Client: The target is an XRE family transcriptional regulator from Micrococcales: MESATRDRVFRDTTRMNIHDLVRELNANVGATVVQTMAGSKDRTSPHKWAKPDGPEPRPEVEARLRLGYRVWKTLEMTEGRNVALAWLLGANPQLEENLPVLYIQQQRTREVLGAAEAFVNDVHAA

The starting design is a 94-residue minibinder: SVHNLPVLKPIIISMLENLKKVAEQVGNKKIKKKIEKALKMIKNPKSDPRDVIEELRQLVKMIKESPKYMKKLRSPENRKNLKLFVLVKRFLAS

The two are predicted to dock like this:
């Protein structure tokens, strides 16, 4: 992935309205995946956050959601929606055989973005 | 996990259809038949998700143990199919 493209994804993620960000995430990865990224025990939270006049997520939850969007967009822009979604939901050898969505929830930012970058660049694609 | 199978069904079906074409190209009837069985199972809403996962695991093992098939799958024209195969394999291991 080109450095300029990665920088644009980061800037866009930081500037997006959180409600629009969650609405787009819900539409592309589904509310159940968004709930997992957020670490929310309330199944309705992703739908409430997606409303323009809905509640604000707590700061730590907002950080998880913004990281999740950044990771998803990094993969989606190069590989497309289906590959990005499949990448999020499989045990990843670079993440100690853990799910990327759980690393997002734990805010292990460097590790999960590094793994996404490696996959996009075909470094260890097989 | 088995709980994410519904989310990934369309993606896995697309992978299976492409892997079937590879099986036809290399002339591997055993893998082709296994893929056809997996497609029937995953498309049937009454299938137990655990049985679908196990069938897919057996298919992945059969493919990985087939050098001629893997050589074709690793060809440049199958780059995207290989990436998806790797991702589904990771899902099945989770």
């Amino acid at each position: 992935m080109e450095s300029a493209t990665r920088d644009r994804v980061f800037r866009d993620t930081t500037r997006m309205n959180i409600h629009d960000l969650v609405r787009e995430l819900n539409a592309n990865v589904g509310a159940t995946v968004v709930q997992t990224m957020a670490g929310s025990k309330d199944r309705t939270s992703p739908h409430k956050w997606a409303k323009p006049d809905g509640p604000e997520p707590r700061p730590e939850v907002e950080a998880r959601l913004r990281l999740g969007y950044r990771v998803w967009k990094t993969l989606e822009m190069t590989e497309g929606r289906n590959v990005a979604l499949a990448w999020l939901l499989g045990a990843n050898p670079q993440l100690e055989e853990n799910l990327p969505v759980l690393y997002i929830q734990q805010q292990r930012t460097r590790e999960v973005l590094g793994a996404a970058e490696a996959f996009v660049n075909d470094v260890h694609a097989a | 996990s088995v709980h994410n199978l519904p989310v990934l069904k369309p993606i896995i079906i697309s992978m299976l259809e492409n892997l079937k074409k590879v099986a036809e190209q290399v002339g591997n009837k055993k893998i082709k038949k296994k893929i056809e069985k997996a497609l029937k199972m995953i498309k049937n809403p009454k299938s137990d998700p655990r049985d679908v996962i196990e069938e897919l695991r057996q298919l992945v093992k059969m493919i990985k143990e087939s050098p001629k098939y893997m050589k074709k799958l690793r060809s440049p024209e199958n780059r995207k199919n290989l990436k998806l195969f790797v991702l589904v394999k990771r899902f099945l291991a989770s």

Where do they meet?

Consultant: Binder helix 1 lies against target Asn82, Leu85, Ala86 and Leu89. Binder helix 5 covers target Trp87, Phe119 and the Gly90 to Pro93 loop, reaching the acidic Glu79 and Asp122. All structures and binding outcomes here are computed, not measured. The parent is the best design so far.

Client: Take Leu82→Tyr in helix 5. The leucine only grazes target Ala126.

Consultant: Predicted binding is about the same, so the parent stays. Tyrosine merely brushes target Ala125 and Ala126, suggesting a peripheral position.

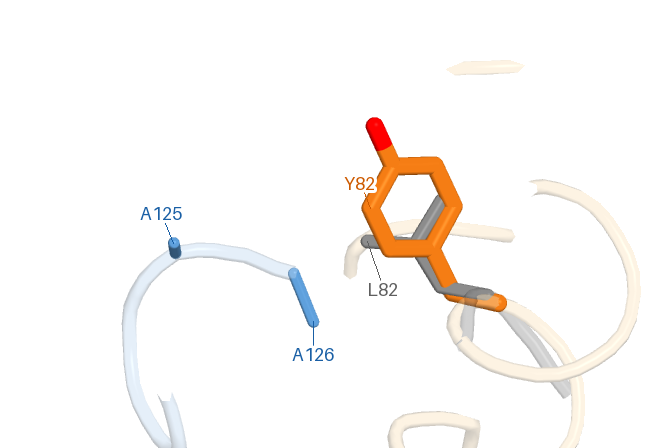
Leu82→Tyr beside target Ala125 and Ala126, with the old side chain gray, the new orange and target residues blue. The close-ups each come from a single predicted structure, whose polar contacts are dashed; a bond that most other predictions lack is treated as absent in the text.

Client: What about Ile11→Arg/Lys83→Leu/Leu87→Tyr/Arg90→Leu? In order, the originals meet the target's Asn82 helix, acidic pair, Trp87 region and Gly90 loop.

Consultant: The modelled interface deteriorates sharply, with no reliable placement. Lost salt bridges and disturbed packing could both contribute.

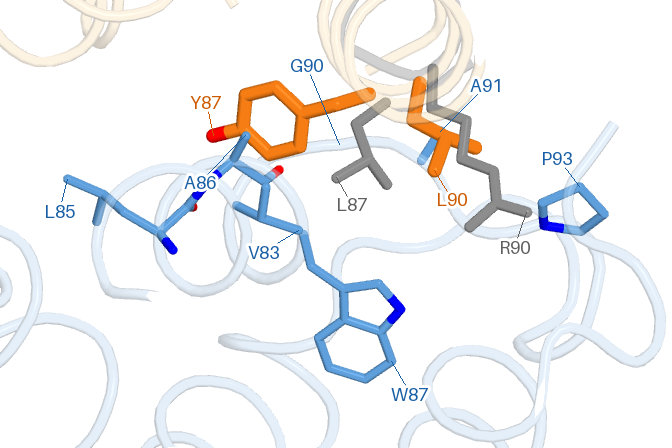
Arg90→Leu and Leu87→Tyr, overlaid on the parent's pose, near target Trp87 and Pro93.

Client: And Leu8→Met/Lys83→Ser/Val86→Trp/Arg90→Phe? Besides those two basic residues, this changes Leu8, against target Leu85, Ala86 and Leu89, and Val86, against target Ala126.

Consultant: It is far less likely to bind, by the model. No dependable arrangement emerges, and no edit can be singled out.

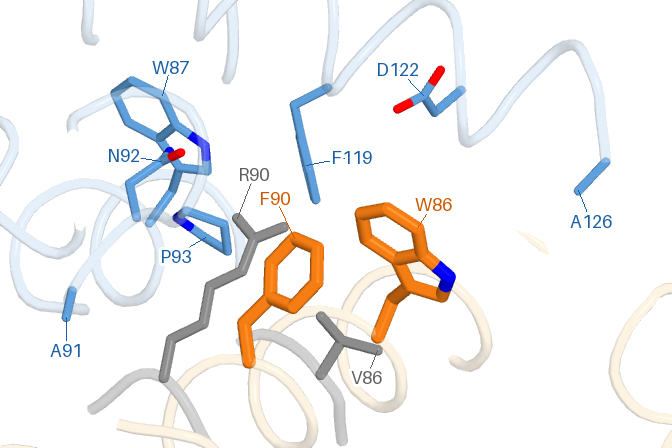
Arg90→Phe and Val86→Trp near target Pro93, Phe119 and Ala126.

Client: Leu82→Met, at that light contact with target Ala126?

Consultant: It is expected to make little difference. Methionine skims target His124, apparently burying little surface.

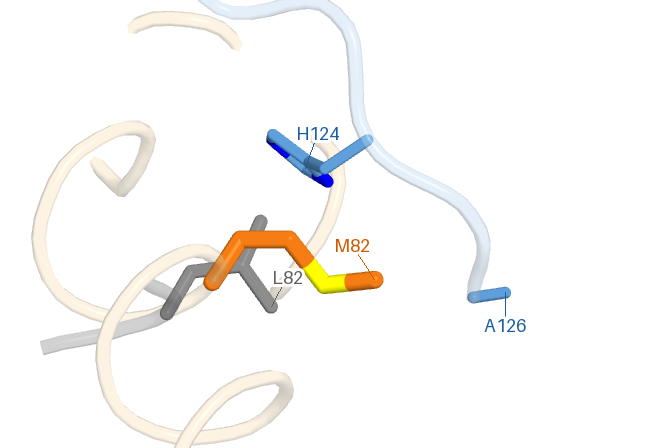
Leu82→Met beside target His124 and Ala126.

Client: Val7→Tyr/Leu8→Ile/Lys83→Met/Val86→Arg? The first two rest on target Leu85 and Leu89, the others on the target's acids and Ala126.

Consultant: This variant is predicted to bind much worse, and its placement is uncertain. Losing the lysine is again a suspect, though other edits accompany it.

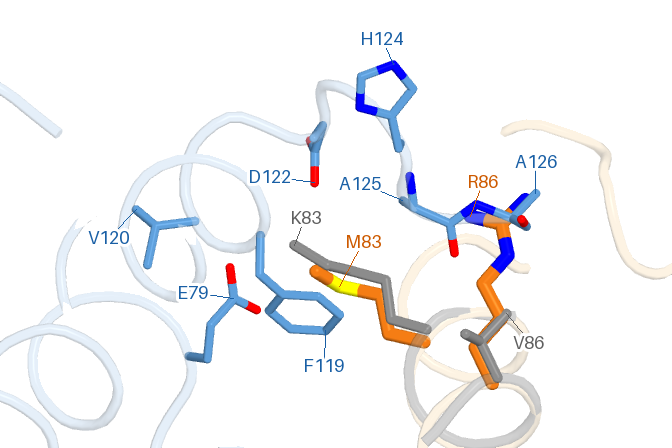
Lys83→Met and Val86→Arg, overlaid on the parent's pose, near target Glu79, Asp122 and Ala126.

Client: Arg90→Lys alone? Arginine lies against target Gly90, Ala91 and Pro93, with a hydrogen bond between its backbone and Ala91's.

Consultant: That is expected to hurt badly. Lysine keeps the charge but scarcely reaches target Ala91 and Pro93, so arginine's broad, flat end probably matters for packing.

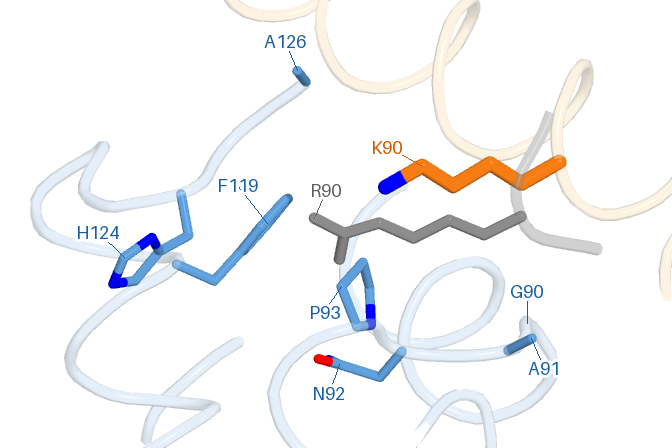
Arg90→Lys beside target Gly90, Ala91 and Pro93.

Client: Ile11→His in helix 1? Isoleucine touches target Asn82, Leu85 and Ala86.

Consultant: The edit is predicted to diminish binding. Histidine contacts and hydrogen-bonds to target Asn82 but leaves the other two, and the bond seemingly fails to repay that loss.

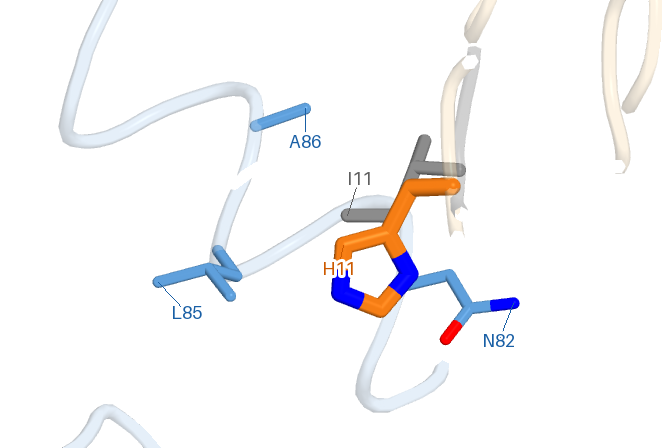
Ile11→His beside target Asn82, Leu85 and Ala86.

Client: Arg90→Trp, replacing the arginine on the target's Gly90 loop?

Consultant: The modelled interface improves greatly, and this becomes the parent. Tryptophan keeps the loop contacts and backbone bond while adding target Asn92, Phe119 and His124. Its wide ring plausibly bridges the loop and those aromatic residues. Binder Leu82 also settles against target His124, and binder Lys83 against target Asp122.

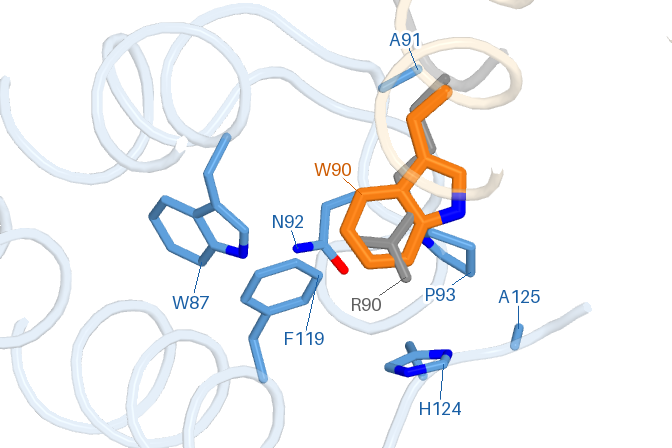
Arg90→Trp among target Asn92, Pro93, Phe119 and His124.

Client: Ile11→Tyr/Lys89→Leu? Isoleucine now touches target Asn82 and Ala86, and the lysine hydrogen-bonds to target Ala126's backbone.

Consultant: The pair is expected to hurt. Tyrosine adds contact with target Val83, but leucine loses the hydrogen bond. Either that loss or the ring's bulk could be responsible.

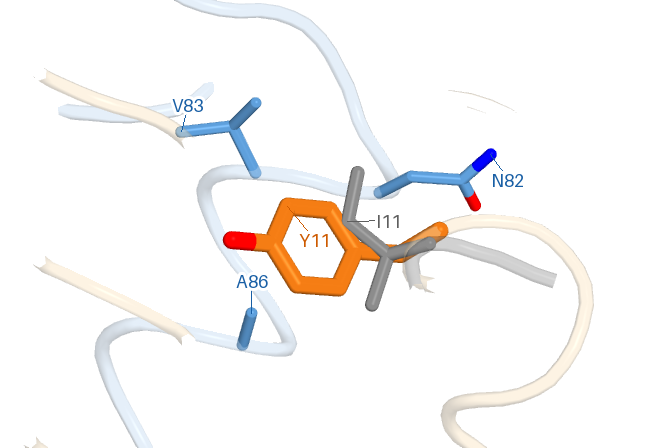
Ile11→Tyr beside target Asn82, Val83 and Ala86.

Client: Ile11→Asn/Trp90→Tyr? That changes the same isoleucine and the ring spanning the target's loop and Phe119.

Consultant: This is predicted to bind better, and both edits carry forward. Asparagine hydrogen-bonds to target Asn82's backbone, while tyrosine retains most of the loop and target Phe119. Binder Asn4 gains a bond to target Leu89's backbone. A compact polar residue may suit position 11, but neither edit is isolated.

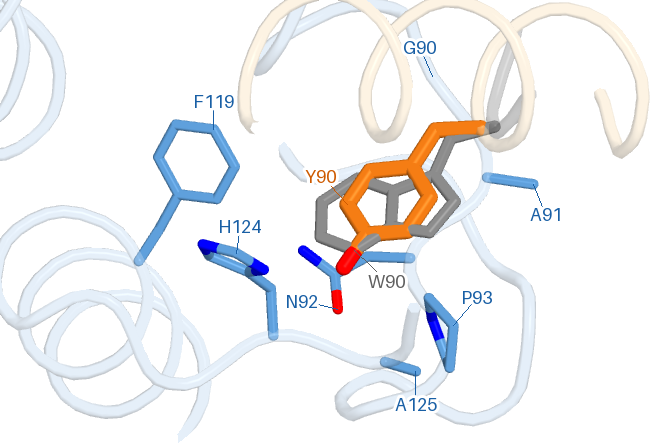
Trp90→Tyr near target Gly90, Pro93 and Phe119.

Client: Ser94→Ala? This terminal serine rests against target Gly90 and Ala91.

Consultant: Modelled binding holds steady, and the parent keeps serine. Alanine still meets target Gly90, so the hydroxyl seems dispensable.

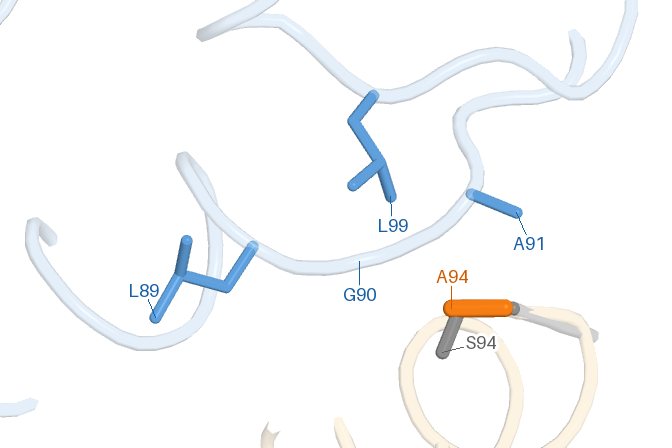
Ser94→Ala beside target Gly90 and Ala91.

Client: Asn4→Arg/Val7→Phe/Asn11→His/Leu84→Phe? Both asparagines bond to target backbone, valine meets target Leu89, and leucine grazes target Val83.

Consultant: By the model, binding is far less likely, with no trustworthy pose. Larger side chains may crowd the target helix and disrupt those bonds.

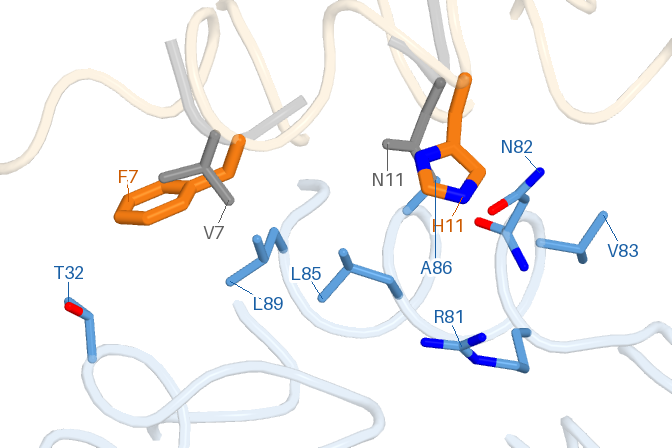
Asn11→His and Val7→Phe, overlaid on the parent's pose, near target Asn82 and Leu89.

Client: Leu8→Val/Asn11→Tyr/Leu82→Ser/Ser94→Tyr? The originals contact the target's Leu85 patch, Asn82, His124 and Gly90 loop, respectively.

Consultant: The modelled interface deteriorates severely. Valine retains only target Leu89, binder Tyr11 trades the hydrogen bond for packing, and binder positions 82 and 94 disengage. Hydrogen bonds elsewhere also disappear, suggesting widespread loosening.

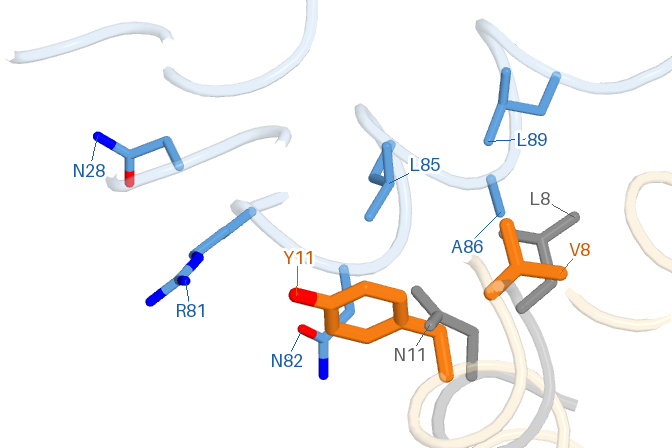
Asn11→Tyr and Leu8→Val near target Asn82, Leu85 and Leu89.

Client: Lys83→Met alone? Lysine forms salt bridges with target Glu79 and Asp122 and bonds to the backbones of target Phe119 and Val120.

Consultant: It is predicted to diminish binding drastically, leaving no convincing pose. Methionine is similarly long but uncharged, which points to lysine's ammonium group as an anchor.

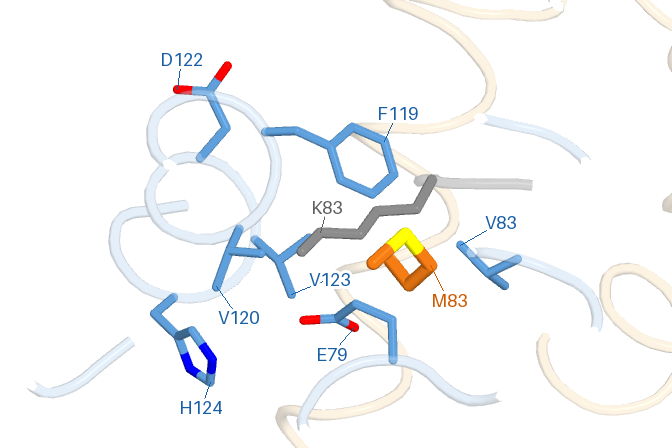
Lys83→Met among target Glu79, Phe119, Val120 and Asp122.

Client: Lys89→Phe/Tyr90→Ser? The lysine bonds to target Ala126, and tyrosine covers the target's loop and Phe119.

Consultant: Together they are expected to hurt greatly, and the binder cannot be placed reliably. Serine is probably too small to replace the ring, though the lysine's lost bond may also count.

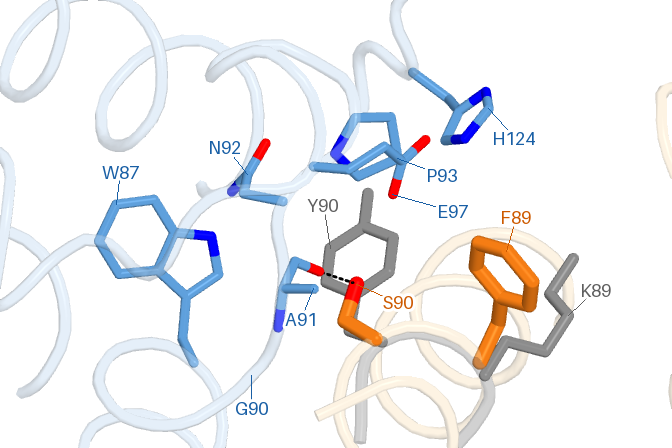
Tyr90→Ser and Lys89→Phe near target Ala91, Pro93 and His124.

Client: Leu84→Ile/Tyr90→Met, changing that tyrosine and the leucine brushing target Val83?

Consultant: This variant is predicted to bind worse. Isoleucine makes no lasting contact. Methionine keeps the backbone bond and reaches target Trp87 and Asn92, but loses target Pro93 and Phe119. A flexible chain may fill this space less well than a ring.

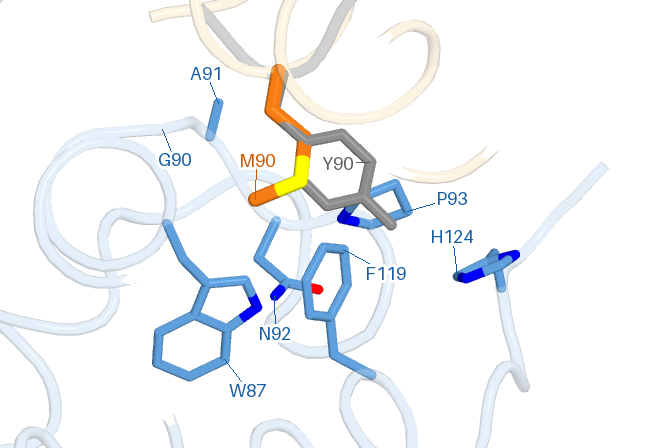
Tyr90→Met near target Trp87, Pro93 and Phe119.

Client: Lys83→Leu/Lys89→Val/Tyr90→Phe/Ala93→Trp? The lysines hold the target's acids and Ala126, tyrosine covers its loop, and alanine skims its Ala91 and Glu97.

Consultant: The modelled interface deteriorates steeply, with no credible arrangement. Losing binder Lys83 could suffice, judging from the lone methionine edit there.

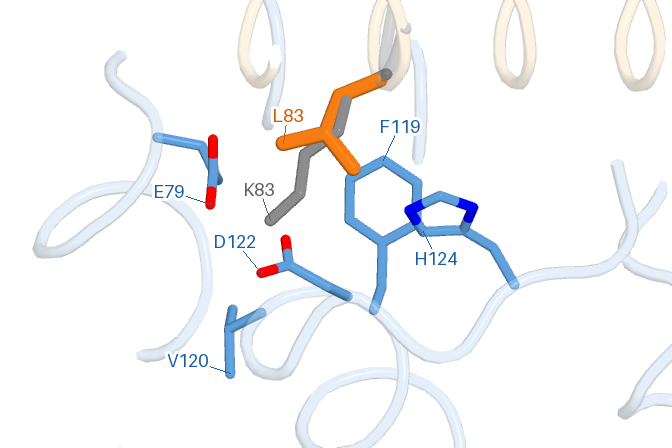
Lys83→Leu, overlaid on the parent's pose, near target Glu79 and Asp122.

Client: Lys80→Gly/Leu87→Ala/Tyr90→Trp/Ser94→Ala? This lysine has no stable contact, leucine touches target Val83, Ala86, Trp87 and Phe119, and the others meet the target's loop.

Consultant: The combination is predicted to boost binding and becomes the parent. Binder Ala87 keeps target Ala86 and Trp87, while binder Trp90 adds target Trp87 and Asn92. The new Gly80 and Ala94 touch only lightly, and binder Lys83 gains a hydrogen bond to target His124. Shrinking position 87 may make room for the larger ring, though the edits cannot be separated.

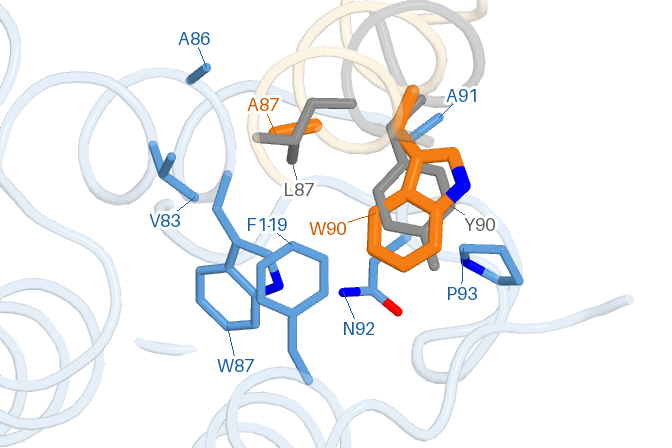
Tyr90→Trp and Leu87→Ala near target Ala86, Trp87, Asn92 and Phe119.

Client: Leu8→Gly/Asn11→Glu/Ala87→Met/Ala94→Gly? The first three contact the target's Leu85 patch, Asn82 and Trp87, and the last grazes its Leu99 region.

Consultant: This is much less likely to bind, by the model, and no pose is reliable. Glycine at 8 probably removes packing and weakens the helix, while methionine may crowd binder Trp90.

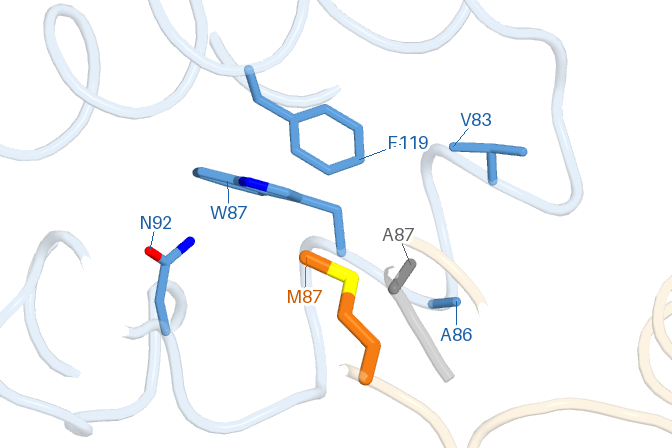
Ala87→Met near target Ala86, Trp87 and Phe119.

Client: Which design comes out best overall?

Consultant: The one carrying Ile11→Asn/Lys80→Gly/Leu87→Ala/Arg90→Trp/Ser94→Ala, predicted to bind far better than the start, with a confidently modelled interface: SVHNLPVLKPNIISMLENLKKVAEQVGNKKIKKKIEKALKMIKNPKSDPRDVIEELRQLVKMIKESPKYMKKLRSPENRGNLKLFVAVKWFLAA

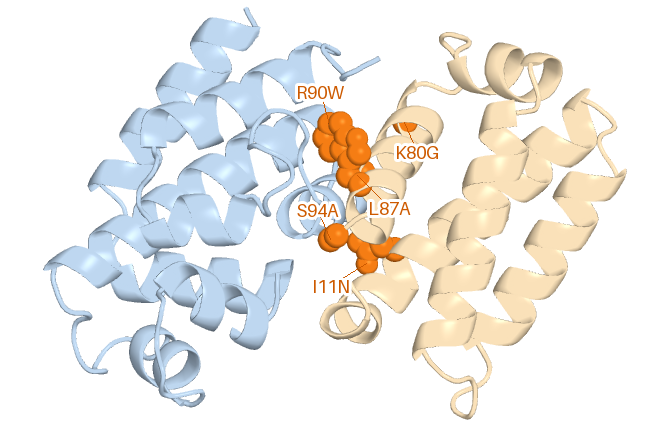
The final complex, with the target pale blue, the binder pale orange and side chains differing from the start as orange spheres.

Client: What does this target want from a binder?

Consultant: The predictions favor two anchors on binder helix 5: lysine at 83, pairing with target Glu79 and Asp122, and tryptophan or tyrosine at 90, spanning the target's Gly90 loop and Phe119. Alongside tryptophan, alanine suffices at binder position 87. On helix 1, they favor aliphatic Val7 and Leu8 against target Leu85 and Leu89, with a compact Asn11 bonding to target Asn82's backbone. Binder positions 82 and 94 tolerate some variation. The predictions argue against uncharged residues at 83, small or flexible replacements for the ring at 90, and bulky rings at 11.